# Substitutions in a minibinder against a Pyrinomonas AIG2-like protein

The target is a gamma-glutamylcyclotransferase AIG2-like domain-containing protein from Pyrinomonas.

Target sequence: MKEHIFVYGTLRPECAPEEVKALIRGLSFVGQARVRGKLYDLGPYPGAVACDDESAEIRGDLFALPADRLRALDEYEGYDPRDERGSLFVRRRTIATLDDGQRIECWIYFYNGRVDAARLIPGGDYLDYLREKAGRR

Starting design, an 88-residue minibinder: MKAEVKVERIGDRVRITLKNLDDANKHRAAIALNKYVRKGLISEEEFDELLATGSVTVSIPAEDYDEYESSKEGGGRFAQLINAVARQ

The predicted pose of the binder on its target:
């Protein structure tokens, strides 16, 4: 059965290290999208956190994938469905809004740790954030 | 600066030494350590140090280490990290 996954960080094709590219290879790109939430800089990777603020959005890419590809993504993100409390990220359902306004139910990985000391990524766009950091030279 | 992962059993504790991990291995290490952070066996400050620098030394009870490393689907996270660092 076909599932959807919203990716906003190191699983985005522009950010994926070479060893990660196999996880996203062959997934069907649906479009650029937004999901409600806040995005934080955790150092080696960003983390999304759910929130009630309807104006808080995370920008990313929506992909379609077979359900059996979710296990490898779970392993990469450190999600264990048998021990969610001990997981680094947890996979949850949400709604992605495409640039044309279409809404699609999808999976997202939310960070499962504290963010009180982490920097909020303005605009929720990790690619823009990385570009601005690199441009500061 | 060579990446290093060392796991040493000292009495009823396990000392884990991580040095100079790159971003990919910081991610693997975060997955491995997160369960201990959630139980209060590793401090949030030690976890933050790993993510910031790629280097940290922590000590956890051997009983907890043995329990998590033997779990079926999450088990062997330090073995996976050791193998990843050795391939670099």
């Amino acid at each position: 059965m076909k599932e959807h996954i919203f990716v906003y960080g190191t699983l985005r094709p522009e950010c994926a290290p070479e060893e990660v590219k196999a996880l996203i290879r062959g997934l069907s790109f649906v479009g650029q999208a937004r999901v409600r939430g806040k995005l934080y800089d955790l150092g080696p990777y960003p983390g999304a956190v759910a929130c009630d603020d309807e104006s808080a959005e995370i920008r990313g890419d929506l992909f379609a994938l077979p359900a059996d590809r979710l296990r490898a993504l779970d392993e990469y993100e450190g999600y264990d469905p048998r021990d969610e409390r001990g997981s680094l990220f947890v996979r949850r359902r949400t709604i992605a809004t495409l640039d044309d306004g279409q809404r699609i139910e999808c999976w997202i990985y939310f960070y499962n740790g504290r963010v009180d000391a982490a920097r909020l990524i303005p605009g929720g766009d990790y690619l823009d954030y990385l570009r601005e950091k690199a441009g500061r030279r | 600066m060579k990446a290093e992962v060392k796991v040493e059993r000292i009495g009823d504790r396990v000392r884990i030494t991580l040095k100079n991990l790159d971003d990919a291995n910081k991610h693997r290490a975060a997955i491995a350590l997160n369960k201990y952070v959630r139980k209060g066996l590793i401090s949030e400050e030690e976890f933050d140090e790993l993510l910031a620098t790629g280097s940290v030394t922590v000590s956890i009870p051997a009983e907890d280490y043995d329990e998590y490393e033997s779990s079926k689907e999450g088990g062997g996270r330090f073995a996976q990290l050791i193998n990843a660092v050795a391939r670099q």

Every structure and binding outcome here is a computer prediction, not a measurement.

The binder's helix 1 runs across target Pro44, Tyr45, Tyr76, Gly78 and the Asp83–Leu88 stretch. Helix 2 reaches target Pro44, Tyr45 and Arg114, while binder Glu73 and Arg77 pair with target Arg71 and Glu75. Each round alters the current lead, initially this design. Substitutions always refer to the binder.

## Round 1: Glu44Phe/Glu73Ser

Problem: What follows from Glu44Phe in helix 2 together with Glu73Ser in a loop?

Solution: The design ranks worse. Phe44 still touches target Arg114 but cannot form glutamate's salt bridge. Ser73 gives up the bridge to target Arg71 and only grazes Asp80. Either loss could outweigh binder Gln80's new hydrogen bond to target Glu75.

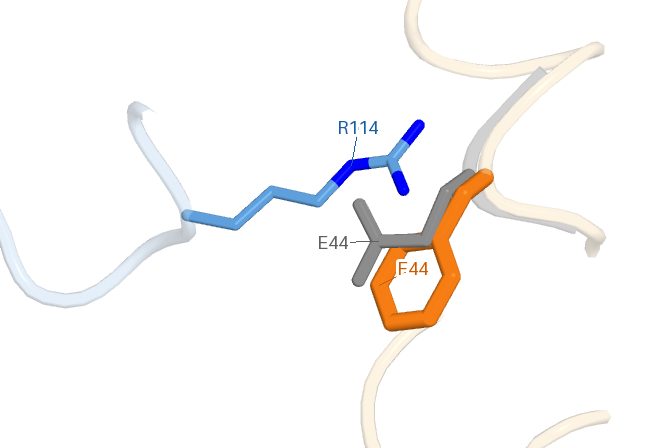
Glu44Phe beside target Arg114, with the old side chain gray, the new one orange and target residues blue. The close-ups each come from a single predicted structure, whose polar contacts are dashed; the description keeps to bonds found in a majority of the models.

## Round 2: Lys35Glu/Leu51Phe

Problem: How does Lys35Glu in helix 1 fare alongside Leu51Phe in helix 2?

Solution: Predicted binding is far weaker, and the binder cannot be reliably placed. Glutamate might repel target Asp83, lysine's salt-bridge partner, while phenylalanine might crowd target Pro44 and Tyr45, where leucine rests. Neither effect is isolated.

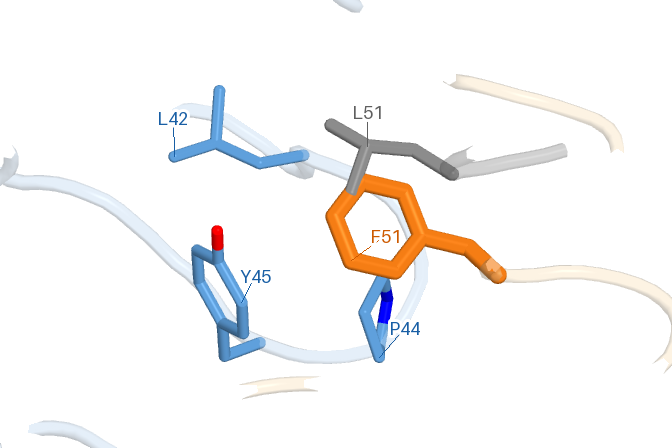
Leu51Phe with target Leu42, Pro44 and Tyr45.

## Round 3: Asp23Val/Ile31Tyr

Problem: What do Asp23Val and Ile31Tyr, both in helix 1, do?

Solution: Computed binding drops sharply, leaving no trustworthy docking arrangement. In the lead, Asp23 touches target Pro44, and Ile31 fits against target Gly78 and Leu88. Tyrosine may be too bulky there, although valine could also contribute.

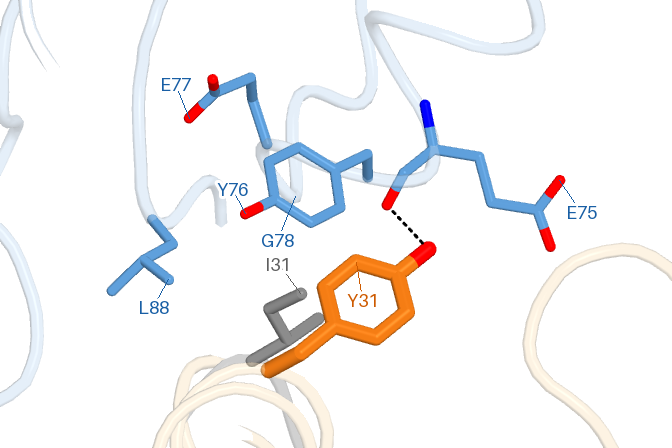
Ile31Tyr with target Glu75, Tyr76, Glu77, Gly78 and Leu88.

## Round 4: Gly74Asn

Problem: What is the effect of Gly74Asn in a binder loop?

Solution: The ranking is about the same, so the starting design stays. Neither residue keeps steady contact with the target. Neighboring binder Glu73 gains a salt bridge to target Arg82, without evident benefit.

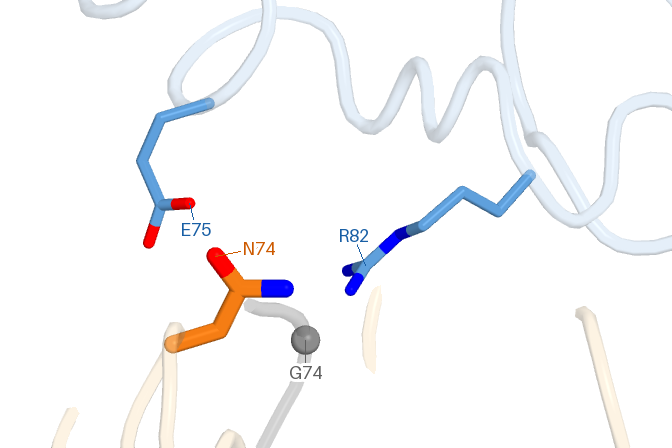
Gly74Asn with target Glu75 and Arg82, the old binder superimposed on the new pose.

## Round 5: His27Arg

Problem: How does His27Arg in helix 1 compare?

Solution: It ranks better and becomes the current lead. Arginine preserves histidine's contacts with target Tyr45 and Tyr76, including the hydrogen bond to the Tyr76 backbone. Longer and reliably positive, it also forms a salt bridge with target Glu77, the likely source of the gain.

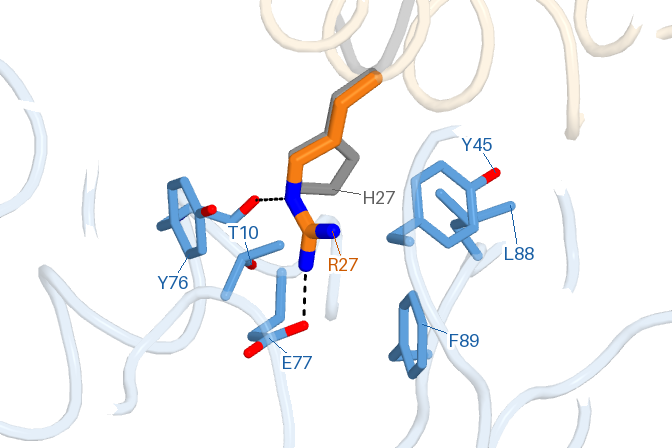
His27Arg with target Thr10, Tyr45, Tyr76, Glu77, Leu88 and Phe89.

## Round 6: Glu44Tyr

Problem: What happens with Glu44Tyr alone in helix 2?

Solution: Predicted binding is weaker. Like phenylalanine earlier, tyrosine lies against target Arg114 without a salt bridge, suggesting that ring contact cannot replace the negative charge. Binder Arg38 also trades contact with target Arg85 for Asn112.

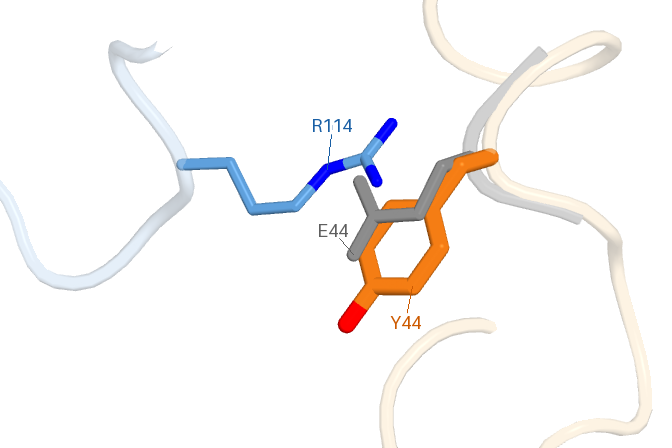
Glu44Tyr beside target Arg114.

## Round 7: Arg28Ala/Arg38Glu

Problem: How does helix 1 respond to Arg28Ala/Arg38Glu?

Solution: The design ranks far worse, and the binder shifts. Arg28 only brushes target Glu19, whereas Ala28 meets target Leu88. Arg38 touches and hydrogen-bonds to target Arg85, but Glu38 finds no stable partner.

Binder Ala30, Asn34 and Asp48 also lose their respective links to target Leu88, Ser87 and Arg114. The charge reversal may dislodge the helix, but it is not tested alone.

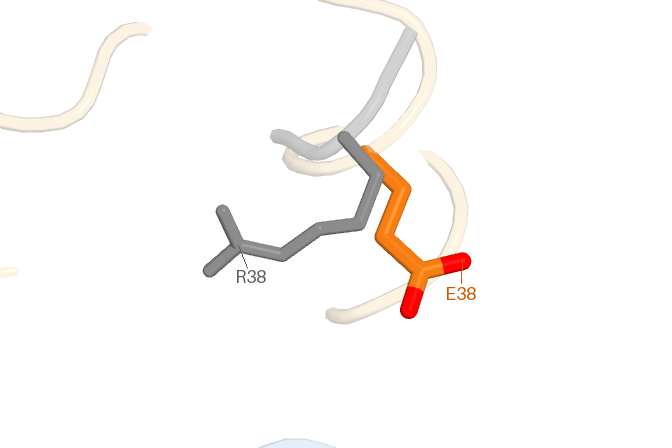
Arg38Glu, the old binder superimposed on the new pose, with no target residue close enough to draw.

## Round 8: Lys26Ile/Ile31Phe

Problem: What comes of pairing Lys26Ile and Ile31Phe in helix 1?

Solution: Computed binding goes down steeply. Position 26 still meets target Pro44, but Phe31 retains target Gly78 while losing Leu88. Binder Leu51 leaves target Tyr45, and binder Arg77 loses its bridge to target Glu75. As in round 3, a ring at 31 may fit poorly, though both rounds carry a second substitution.

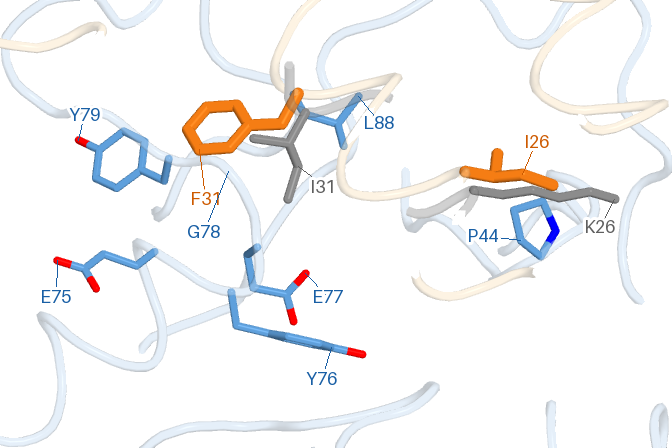
Ile31Phe and Lys26Ile with target Pro44, Glu75 through Tyr79, and Leu88.

## Round 9: Arg27Leu/Ala30Val

Problem: How do Arg27Leu and Ala30Val in helix 1 affect the ranking?

Solution: The pair ranks far worse, with the binder's placement uncertain. Leucine cannot reproduce arginine's side-chain hydrogen bonding or its bridge to target Glu77. Valine adds branched bulk where alanine meets target Leu88. Either could be responsible.

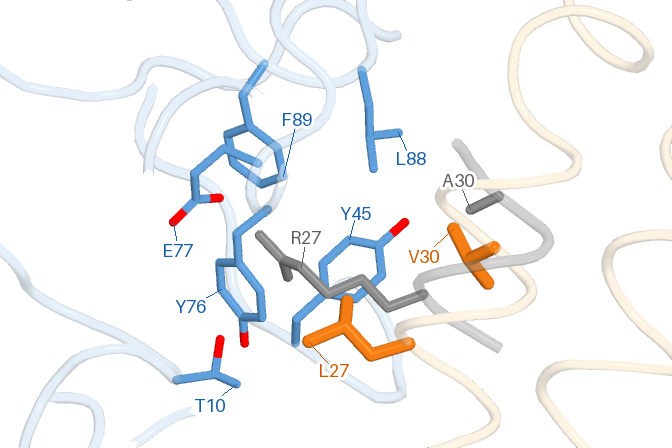
Arg27Leu and Ala30Val with target Thr10, Tyr45, Tyr76, Glu77, Leu88 and Phe89.

## Round 10: Glu44Asp

Problem: What does Glu44Asp in helix 2 do?

Solution: Predicted binding is essentially unchanged, and the lead stands. The shorter acid keeps both the contact and the salt bridge with target Arg114, although binder Arg38 loses some contact with target Arg85. Taken with the aromatic variants, this suggests charge matters more than length at 44.

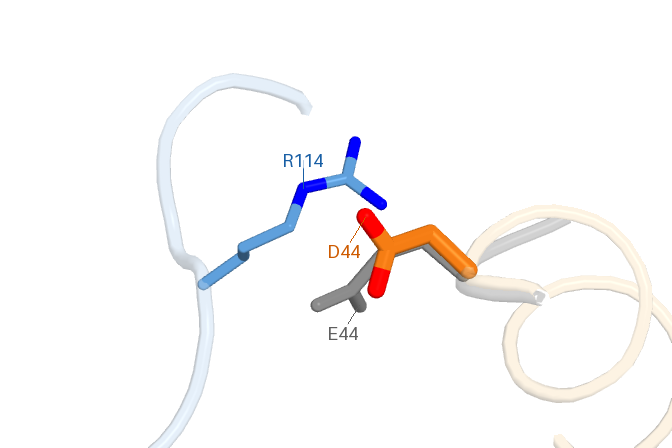
Glu44Asp beside target Arg114.

## Round 11: Asp23Lys/Ala30Leu

Problem: Where does Asp23Lys/Ala30Leu, in helix 1, rank?

Solution: It ranks far worse. Position 23 still touches target Pro44, but position 30 switches from target Leu88 to Tyr45. Binder Phe47 picks up Leu88, while binder Leu51 loses Tyr45. The bridges from binder Glu44 and Arg77 to target Arg114 and Glu75 also break, suggesting a broadly disturbed fit.

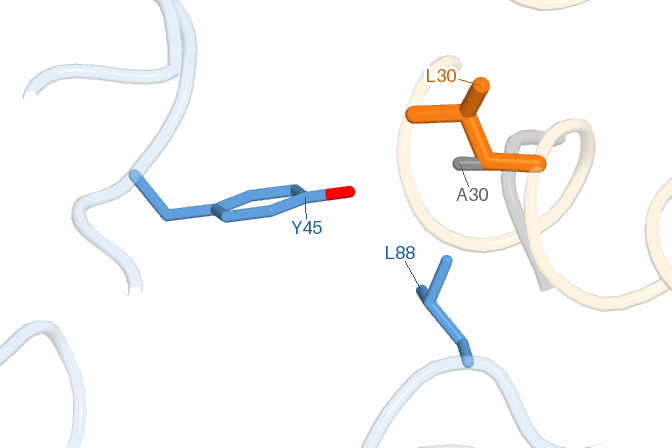
Ala30Leu, from the paired substitution, with target Tyr45 and Leu88.

## Round 12: Ala30Leu

Problem: What does Ala30Leu do by itself?

Solution: Predicted binding is much weaker, so this substitution suffices for a large loss. Leu30 again swaps target Leu88 for Tyr45, and binder Leu51 again loses Tyr45. The position probably has room only for a small side chain, which also fits the round containing valine.

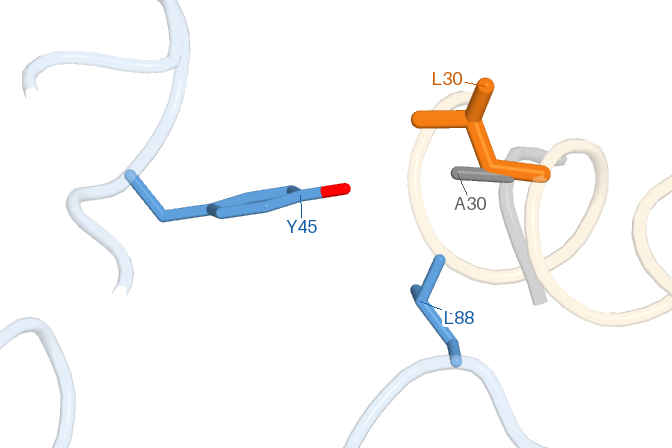
Ala30Leu with target Tyr45 and Leu88.

## Round 13: Lys26Arg/Arg27Asn

Problem: What results from the adjacent helix 1 substitutions Lys26Arg and Arg27Asn?

Solution: Computed binding falls a long way. Position 26 keeps target Pro44. Asn27 hydrogen-bonds to target Tyr45 and the Tyr76 backbone but, short and neutral, loses the Glu77 bridge.

Binder Ile31 loses target Leu88, and binder Arg38 its hydrogen bond to target Arg85. Binder Phe47 gains Leu88, and Glu45 replaces Glu44 in bridging target Arg114. The missing charge at 27 plausibly contributes, but Arg26 may too.

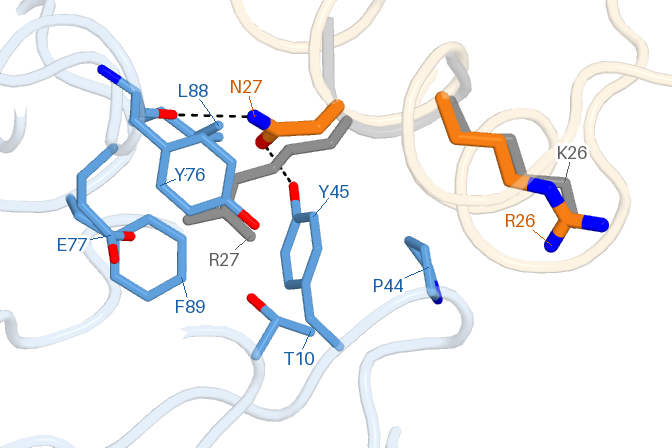
Arg27Asn and Lys26Arg with target Thr10, Pro44, Tyr45, Tyr76, Glu77, Leu88 and Phe89.

## Round 14: Asn34Met/Lys35Arg

Problem: How do Asn34Met and Lys35Arg in helix 1 fare together?

Solution: Predicted binding is stronger, and both join Arg27 in the current lead. Methionine trades asparagine's hydrogen bonds to the target backbone at Gly86 and Ser87 for close contact with both, while keeping Leu88. Arg35 retains the bridge to target Asp83 and adds contact with Gly86, including a hydrogen bond between backbones.

Binder Arg38 also gains a hydrogen bond to the target's Arg85 backbone. A snugger fit here may explain the improvement, but neither substitution can be credited alone.

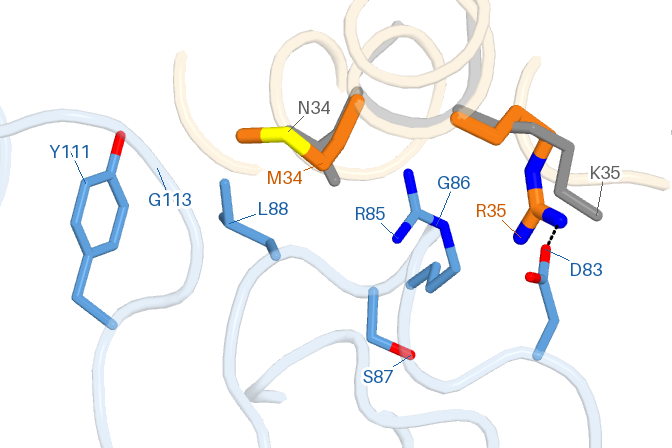
Asn34Met and Lys35Arg with target Asp83, Arg85 through Leu88, Tyr111 and Gly113.

## Round 15: Ile31Val

Problem: What is the effect of Ile31Val in helix 1?

Solution: Computed binding holds about level, and Ile31 stays. Valine is one carbon smaller but similarly branched, and still reaches target Gly78 and Leu88. A compact aliphatic side chain appears sufficient.

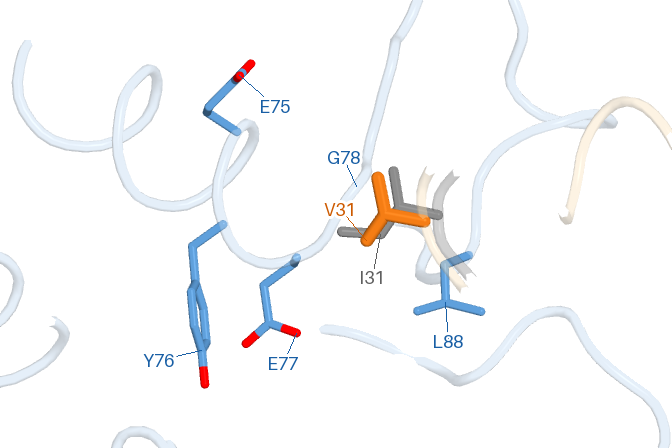
Ile31Val with target Glu75, Tyr76, Glu77, Gly78 and Leu88.

## Round 16: Met34Phe

Problem: How does Met34Phe in helix 1 compare?

Solution: The two rank about equally, so Met34 stays. The ring keeps target Gly86, Ser87 and Leu88 and extends to Asn112 and Gly113. Binder Phe47 gains Leu88, but Ala30 loses it, and Arg35 loses its backbone hydrogen bond to Gly86. These changes may cancel out.

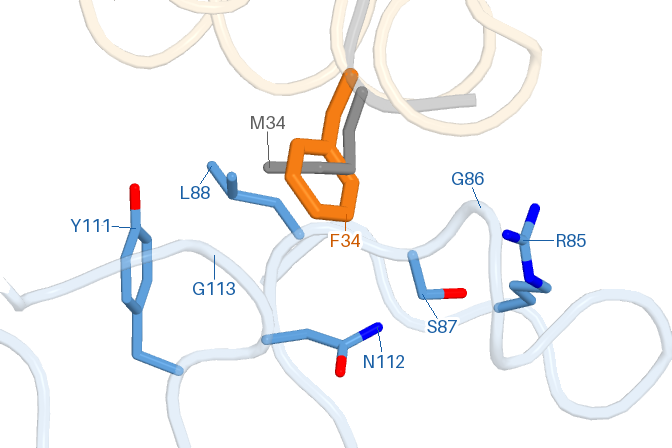
Met34Phe with target Arg85 through Leu88 and Tyr111 through Gly113.

## The final design

The best design overall carries His27Arg/Asn34Met/Lys35Arg. It ranks far better than the start, with a confidently predicted interface.

Final sequence: MKAEVKVERIGDRVRITLKNLDDANKRRAAIALMRYVRKGLISEEEFDELLATGSVTVSIPAEDYDEYESSKEGGGRFAQLINAVARQ

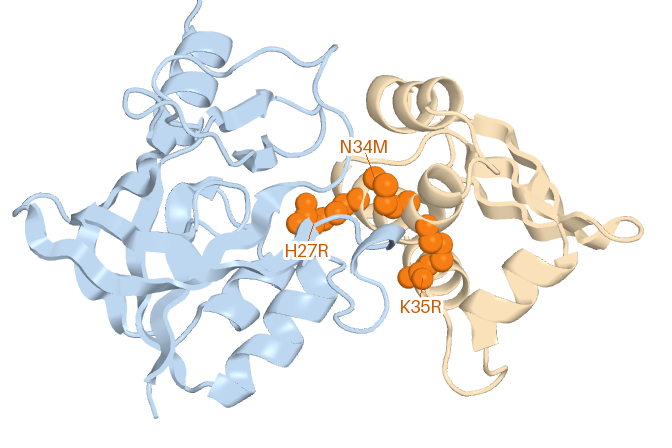
The final complex, target pale blue and binder pale orange, with side chains that differ from the start as orange spheres.

## What this target wants

The predictions favor a closely fitting helix 1 with nonpolar side chains around target Leu88: alanine at 30, isoleucine or valine at 31, and methionine or phenylalanine at 34. Positive residues flank this patch. Arginine at 27 lies against target Tyr45 and Tyr76 and pairs with Glu77, arginine at 35 pairs with target Asp83, and binder Arg38 hydrogen-bonds to target Arg85 and Asn112.

In helix 2, they favor either acid at 44, facing target Arg114 alongside binder Glu45 and Asp48. The final design also retains binder Leu51 against target Pro44 and Tyr45, and bridges from binder Arg28 and Arg77 to target Glu19 and Glu75.

The clearest things to avoid are leucine at 30 and an aromatic ring in place of the acid at 44. Rings at 31 or 51, leucine or asparagine at 27, and acids at 35 or 38 also look unfavorable, though that evidence comes only from paired substitutions.